Biochemist: The target is a DUF2513 domain-containing protein from Pseudomonas: MNREKKIIKHVLELANVMGHAPNPEKMTLSEIAKKQNFNAEQTALLVHNVRILDDRGLIVVDKSQNQDATFWTLDRLTWDGHDYLDGLTEKDK

The starting nanobody, numbered sequentially, is: QVQLVESGGGLVQAGGSLRLSCAASGRLDDRLLIGWFRQAPGKEREIVGAIAWDVGYTYYADSVRGRVTISRDYAQNTVYLQMNSLKPEDTAVYYCAARRYSRESYIDGPSDYAYWGQGTQVTVSS

This is the structural model for those sequences.
């Protein structure tokens, strides 16, 4: 799996698990990168792929008034996001 | 199939700290959520907090927020519960439990967890 596919799966799994938490703490993209010990290149890939996932309607992000995407917060998967993630994680059963 | 064994319980004075360990084995991927629960005498089992094994996201019950930290060690297949500023009311049997999560469930109670350890006693003296 290439670096972008690993990042995409990580973002989708984070959004998935946050929907289970009773009082989920919001995470900015910068906080996600920090927890993963991402360098600058990996952080740029994270932001790039979050924009794509958002454009495709697979995740919900809170963009607030902040134009800097590193301050966007990840909220949850959409229904289509769940379908997409299930397709990535389904092993041939 | 996930197997869980807790350790690290014991007697500690109020204000003290304790780290519990949960050794896990079996299939530790595929959306595994590992939670810490506790059951005080005469009370129902309640969640303390949980960690998503794969992505490391943690969340905590309001009653312990700010006093506990859950972490994981991939190399040792172990989850830790670090408890600080312990109070006599934290006295309980502490359980490590695991479940898999999906879109159909937004739940975090004991009945939602399929795999359980045997528990480790934590006693906080005043």
């Amino acid at each position: 799996m290439n670096r972008e596919k690993k990042i995409i799966k990580h973002v989708l799994e984070l959004a998935n698990v946050m929907g289970h938490a009773p009082n989920p703490e919001k995470m900015t993209l910068s906080e996600i990168a920090k927890k993963q010990n991402f360098n600058a290149e990996q952080t740029a890939l994270l932001v790039h792929n979050v924009r794509i996932l958002d454009d495709r309607g697979l995740i919900v992000v809170d963009k607030s008034q902040n134009q800097d995407a590193t301050f966007w917060t990840l909220d949850r998967l959409t229904w289509d996001g769940h379908d997409y993630l299930d397709g990535l994680t389904e092993k041939d059963k | 199939q996930v197997q869980l064994v807790e350790s690290g319980g014991g007697l500690v004075q109020a204000g003290g700290s304790l780290r519990l360990s949960c050794a896990a084995s079996g299939r530790l991927d595929d959306r595994l959520l590992i939670g810490w629960f506790r059951q005080a005498p005469g009370k129902e089992r309640e969640i303390v907090g949980a960690i998503a094994w794969d992505v490391g996201y943690t969340y905590y019950a309001d009653s312990v927020r700010g006093r506990v930290t859950i972490s994981r060690d991939y190399a040792q297949n172990t989850v830790y519960l670090q408890m600080n500023s312990l109070k006599p009311e934290d006295t309980a049997v502490y359980y490590c439990a695991a479940r898999r999560y999906s879109r159909e469930s937004y739940i975090d109670g004991p009945s939602d967890y399929a795999y359980w350890g045997q528990g480790t006693q934590v006693t906080v003296s005043s």

Structural biologist: Every structure and outcome here is computed, not measured.

Biochemist: What happens to predicted affinity with D to E at position 30 and E to G at position 104?

Structural biologist: It rises, and this variant becomes the template. Neither original residue holds a steady contact. In CDR1, the longer E30 reaches a salt bridge with target K9, while G104 in CDR3 only grazes target H20. The binder's D54 also stops crowding the like-charged target E13. Neither swap can be credited alone.

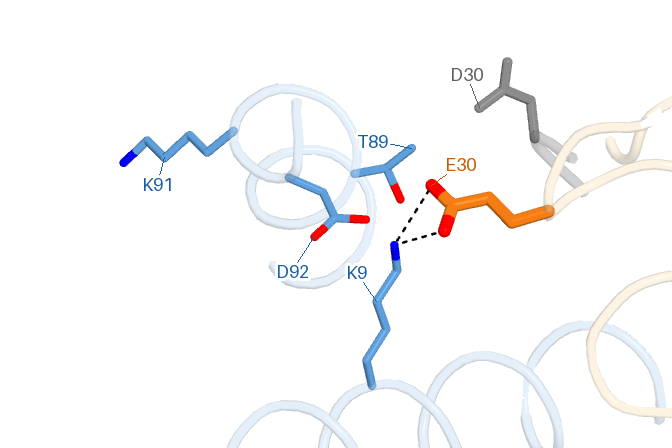
D to E at position 30 near target K9, with the old side chain gray, the new one orange and target residues blue. The close-ups each come from a single predicted structure, whose polar contacts are dashed; the text follows the consensus of the predictions, so the two can differ.

Biochemist: How would Y to W at position 57 with S to P at position 102 fare?

Structural biologist: Likely better, and both carry forward. In CDR2, W57 keeps tyrosine's packing on target L14, V17 and M18 and adds A21, giving up M27 and a hydrogen bond to E25's backbone. P102 trades serine's backbone hydrogen bond to target H20 for one to N16, and packs against H20. Both plausibly improve nonpolar packing.

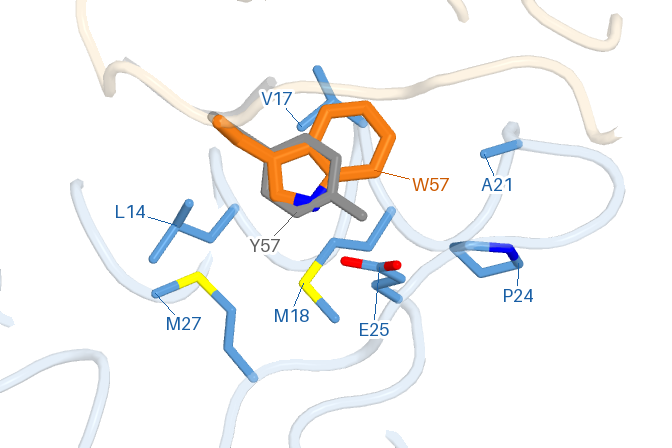
Y to W at position 57, with target L14, V17, M18 and A21.

Biochemist: How would L to V at position 33 change engagement?

Structural biologist: It is predicted to weaken sharply, with no reliable binding arrangement, so leucine stays. L33 has no steady target contact, so contacts don't explain this. It may support the binder's own loops.

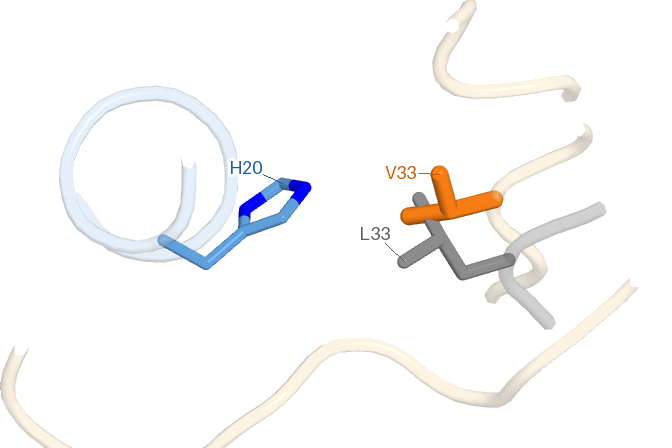
L to V at position 33, with target H20.

Biochemist: Is the variant with G to P at position 56 worse?

Structural biologist: Yes, far worse in the predictions, so glycine stays. G56 makes no steady contact, whereas proline rests against target K35 and Q36. But the binder's Y101 loses target E13, and P102 and R103 lose contacts with target H20. Proline may restrict a CDR2 backbone that needs glycine's freedom.

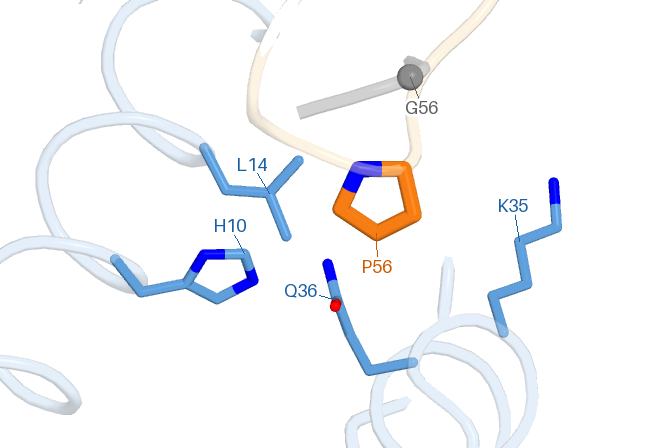
G to P at position 56, with target K35 and Q36.

Biochemist: What does W to F at position 57 do to predicted affinity?

Structural biologist: It falls steeply, and tryptophan stays. W57 covers target L14, V17, M18 and A21, but phenylalanine yields no convincing complex. It lacks both tryptophan's breadth and the original tyrosine's hydroxyl, which may be why.

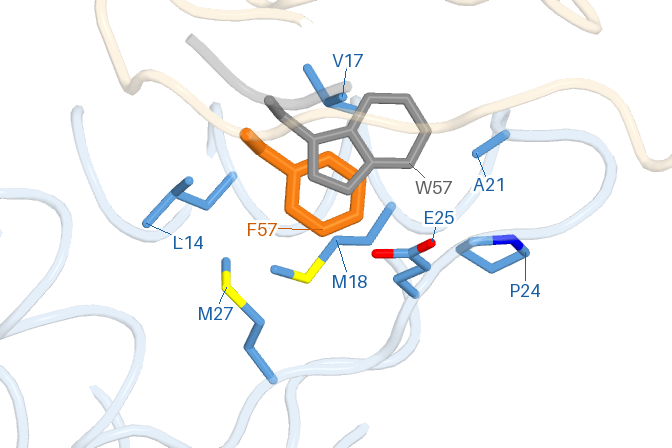
W to F at position 57, with target L14, V17, M18 and A21.

Biochemist: Suppose the binder carries Y to K at position 106?

Structural biologist: It likely does better, and K106 joins the template. Tyrosine lies against target H20 and P22. Lysine keeps the H20 packing and hydrogen-bonds to the backbone of target G19, a polar link that may be worth more than the ring.

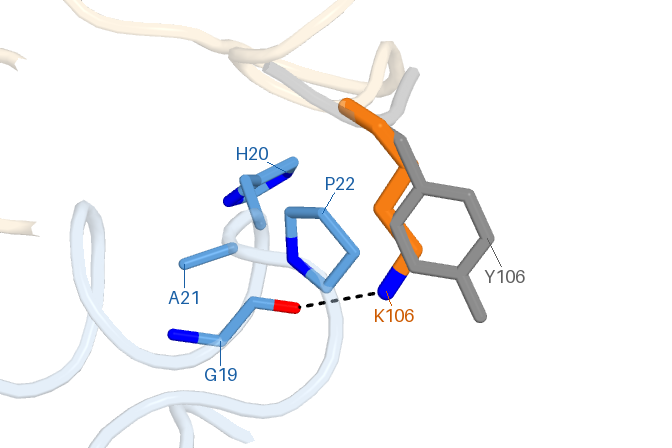
Y to K at position 106, with target G19, H20 and P22.

Biochemist: On this template, how does G to P at position 56 affect engagement?

Structural biologist: Predicted engagement is again much weaker, so glycine stays. Proline once more adds packing on target K35 and Q36, while the binder's R31 shifts from target T89 to L85 and its R65 leaves target E25. The new contacts apparently don't repay the disturbance.

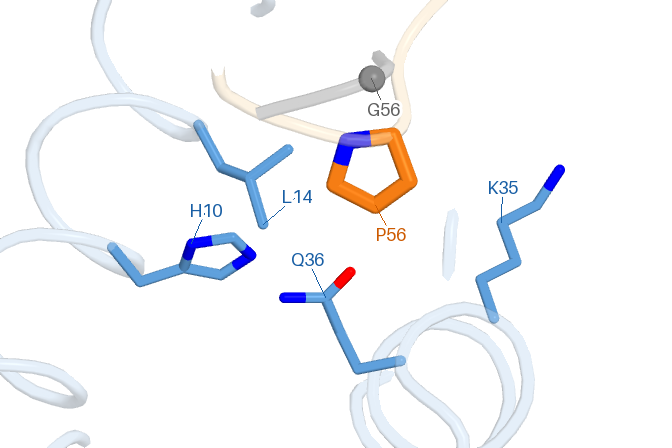
G to P at position 56, with target H10, L14, K35 and Q36.

Biochemist: Does V to L at position 55 make binding worse?

Structural biologist: No, it is predicted to be better, and L55 carries forward. Valine packs on target H10, E13 and L14. Leucine keeps these and extends to V17, probably filling this helical surface more fully. The gain comes despite losing the salt bridge between binder E30 and target K9.

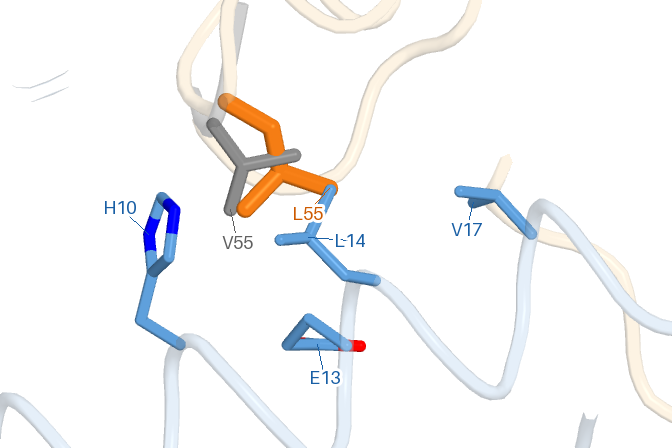
V to L at position 55, with target H10, E13, L14 and V17.

Biochemist: Describe the effect of R to T at position 103 with I to F at position 107.

Structural biologist: Predicted affinity falls, and neither is kept. R103 packs on target H82 and forms salt bridges with D83 and D86, whereas threonine only brushes H20. F107 retains isoleucine's backbone hydrogen bond to target H20 and packing on H20 and A21, adding V17. The lost charge pairing is the likelier cause, though the swaps aren't separated.

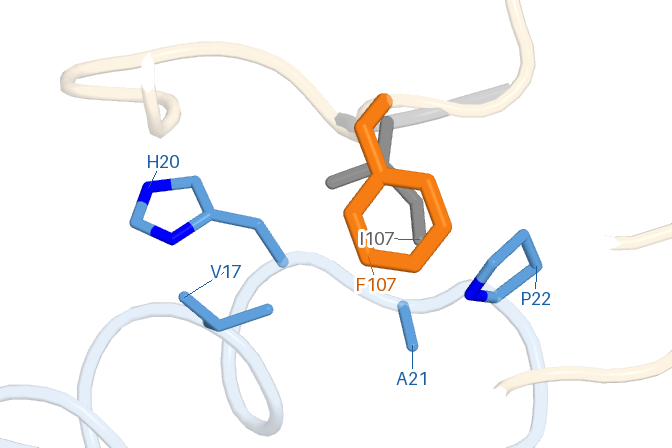
I to F at position 107, with target V17, H20 and A21.

Biochemist: How would K to S at position 106 compare?

Structural biologist: Likely on par, and the template keeps lysine. Serine gives up the G19 hydrogen bond and H20 packing but bonds to target H20's backbone instead. That suggests a hydrogen bond to this stretch of backbone matters more than positive charge.

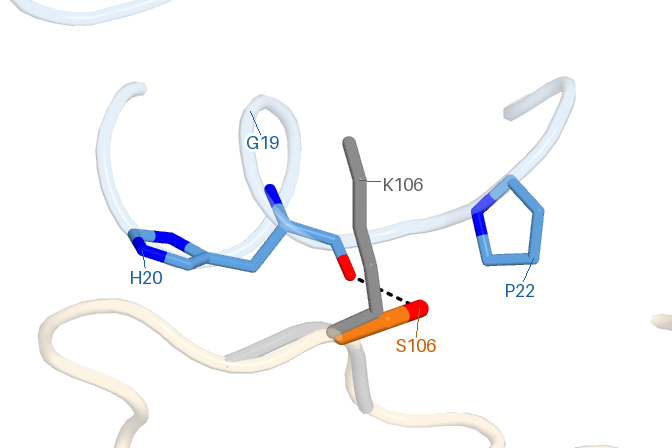
K to S at position 106, with target G19 and H20.

Biochemist: How do W to F at position 57 and P to T at position 102 change engagement?

Structural biologist: They weaken it greatly in the predictions, and both are dropped. The template's W57 covers the target's nonpolar patch, and P102 touches target N16, V17 and H20, but this variant has no dependable placement. F57 alone already had that effect, so threonine's share is unclear.

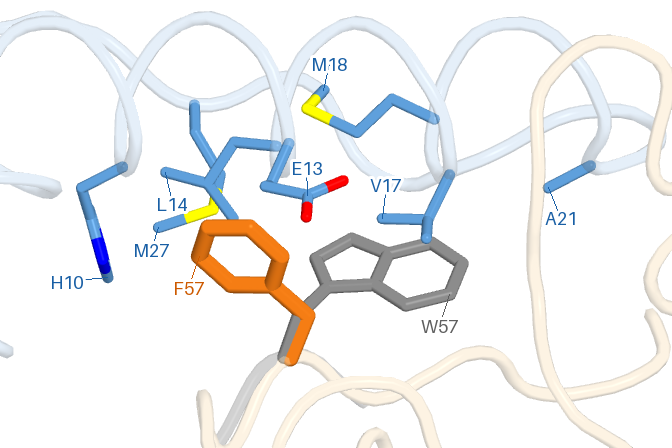
W to F at position 57, laid onto the earlier design's pose, with target L14, V17, M18 and A21.

Biochemist: Is the variant with R to P at position 103 and S to T at position 105 worse?

Structural biologist: Yes, it is predicted to be much worse, so the template stands. Proline loses arginine's hold on target H82, D83 and D86. T105, like serine, hardly meets target H20. Binder L55 also slips off target V17. Abandoning the acidic patch again looks costly, though proline may also distort CDR3.

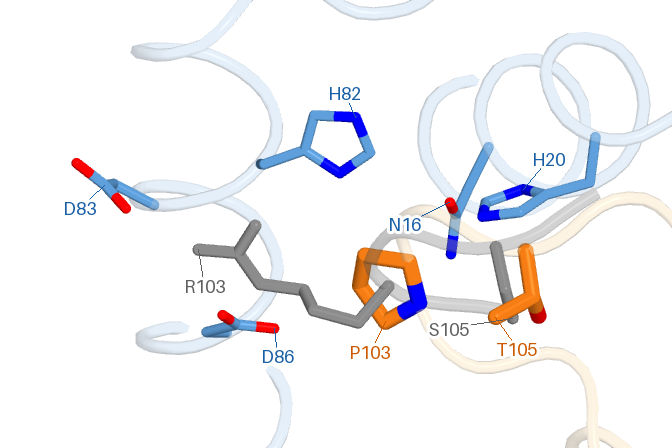
R to P at position 103 and S to T at position 105, with target H20, H82, D83 and D86.

Biochemist: What is the predicted effect of L to V at position 55 with P to S at position 102?

Structural biologist: Affinity drops steeply, and neither is kept. V55 holds only target H10, losing E13, L14 and V17. S102 replaces proline's N16 hydrogen bond and its packing on V17 and H20 with a backbone bond to H20. Binder Y59 and D62 also lose hydrogen bonds to target P22 and N23, suggesting a wider shift.

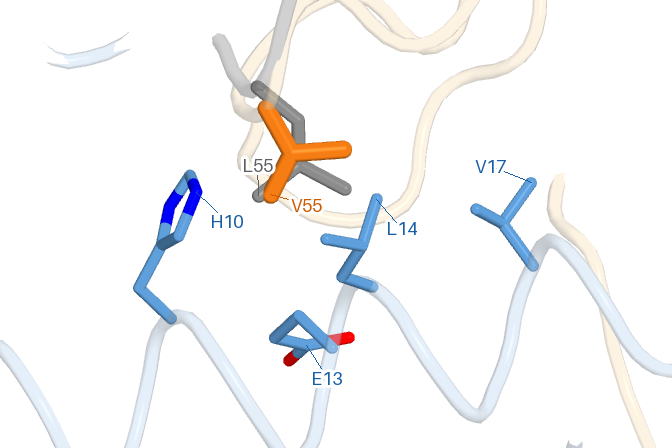
L to V at position 55, with target H10, E13, L14 and V17.

Biochemist: How would P to S at position 102 fare by itself?

Structural biologist: Likely far worse, so proline stays. Its contacts with target N16, V17 and H20 give way to no credible complex. The starting design does dock with serine, so this template may have come to depend on proline's stiffness and packing.

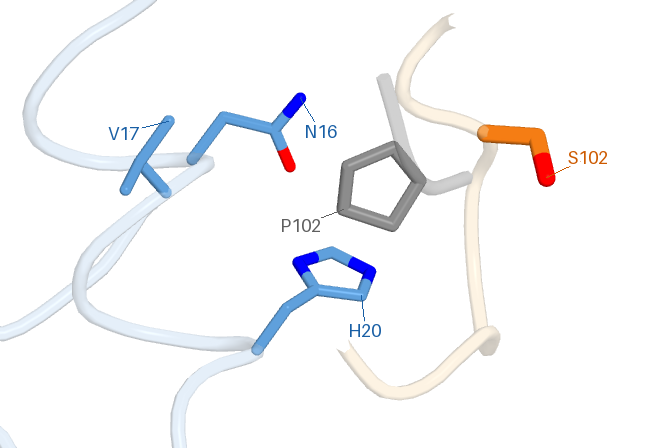
P to S at position 102, with target N16, V17 and H20.

Biochemist: How would S to L at position 105 alter engagement?

Structural biologist: It is expected to weaken, so serine stays. Both residues only skim target H20, and binder E30 even regains its salt bridge to target K9. The contacts don't account for the decline.

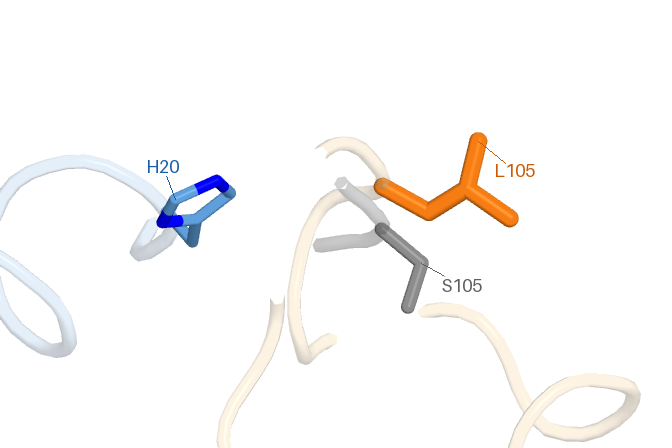
S to L at position 105, with target H20.

Biochemist: Is R to Y at position 31 worse than the template?

Structural biologist: Yes, far worse by prediction, and arginine stays. R31 packs on target E13 and T89 and forms a salt bridge with E13. Tyrosine packs on K9 and E13 but offers no charge, and binder L55 loses target V17. This spot appears to need a positive partner for E13.

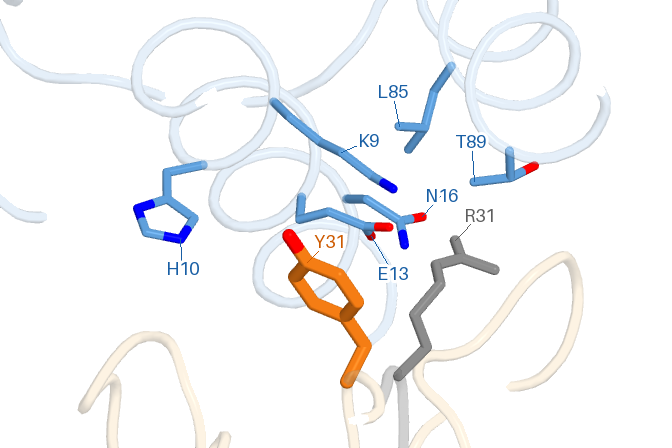
R to Y at position 31, with target K9, E13 and T89.

Biochemist: What happens to predicted affinity with L to V at position 55 and P to T at position 102?

Structural biologist: It falls a long way, and both are dropped. V55 keeps target H10 and E13 but loses L14 and V17. T102 makes a backbone hydrogen bond to target H20 in place of proline's bond to N16 and its packing. Both positions lose target V17, which may explain the fall, though their shares are unresolved.

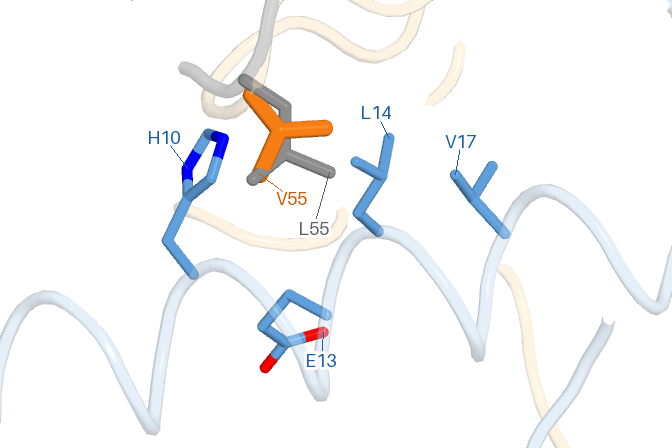
L to V at position 55, with target H10, E13, L14 and V17.

Biochemist: Which design is best overall?

Structural biologist: The one carrying E30, L55, W57, P102, G104 and K106. It is predicted to bind far better than the start, with a confidently modelled interface: QVQLVESGGGLVQAGGSLRLSCAASGRLDERLLIGWFRQAPGKEREIVGAIAWDLGWTYYADSVRGRVTISRDYAQNTVYLQMNSLKPEDTAVYYCAARRYPRGSKIDGPSDYAYWGQGTQVTVSS

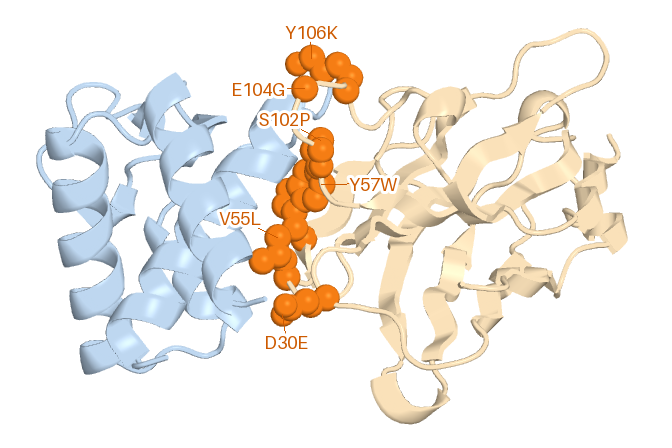
The final complex, with the target pale blue, the binder pale orange and the side chains that differ from the start as orange spheres.

Biochemist: So what does this target want from a binder?

Structural biologist: The predictions favor nonpolar cover over target L14, V17, M18 and A21, from leucine at binder position 55 and tryptophan at 57, with proline at 102 against V17 and H20. They favor arginine at 31 for target E13, and apparently at 103 for D83 and D86. Position 106 suits lysine or serine, either bonding to the backbone at target G19 or H20. Binder Y59, D62, R65, Y101, I107 and D108 complete the modelled interface, though none is varied alone.

They disfavor valine at 55, phenylalanine at 57, serine at 102 in this template, and losing either arginine. They also argue for keeping L33, G56 and S105, which matter despite making little or no contact with the target.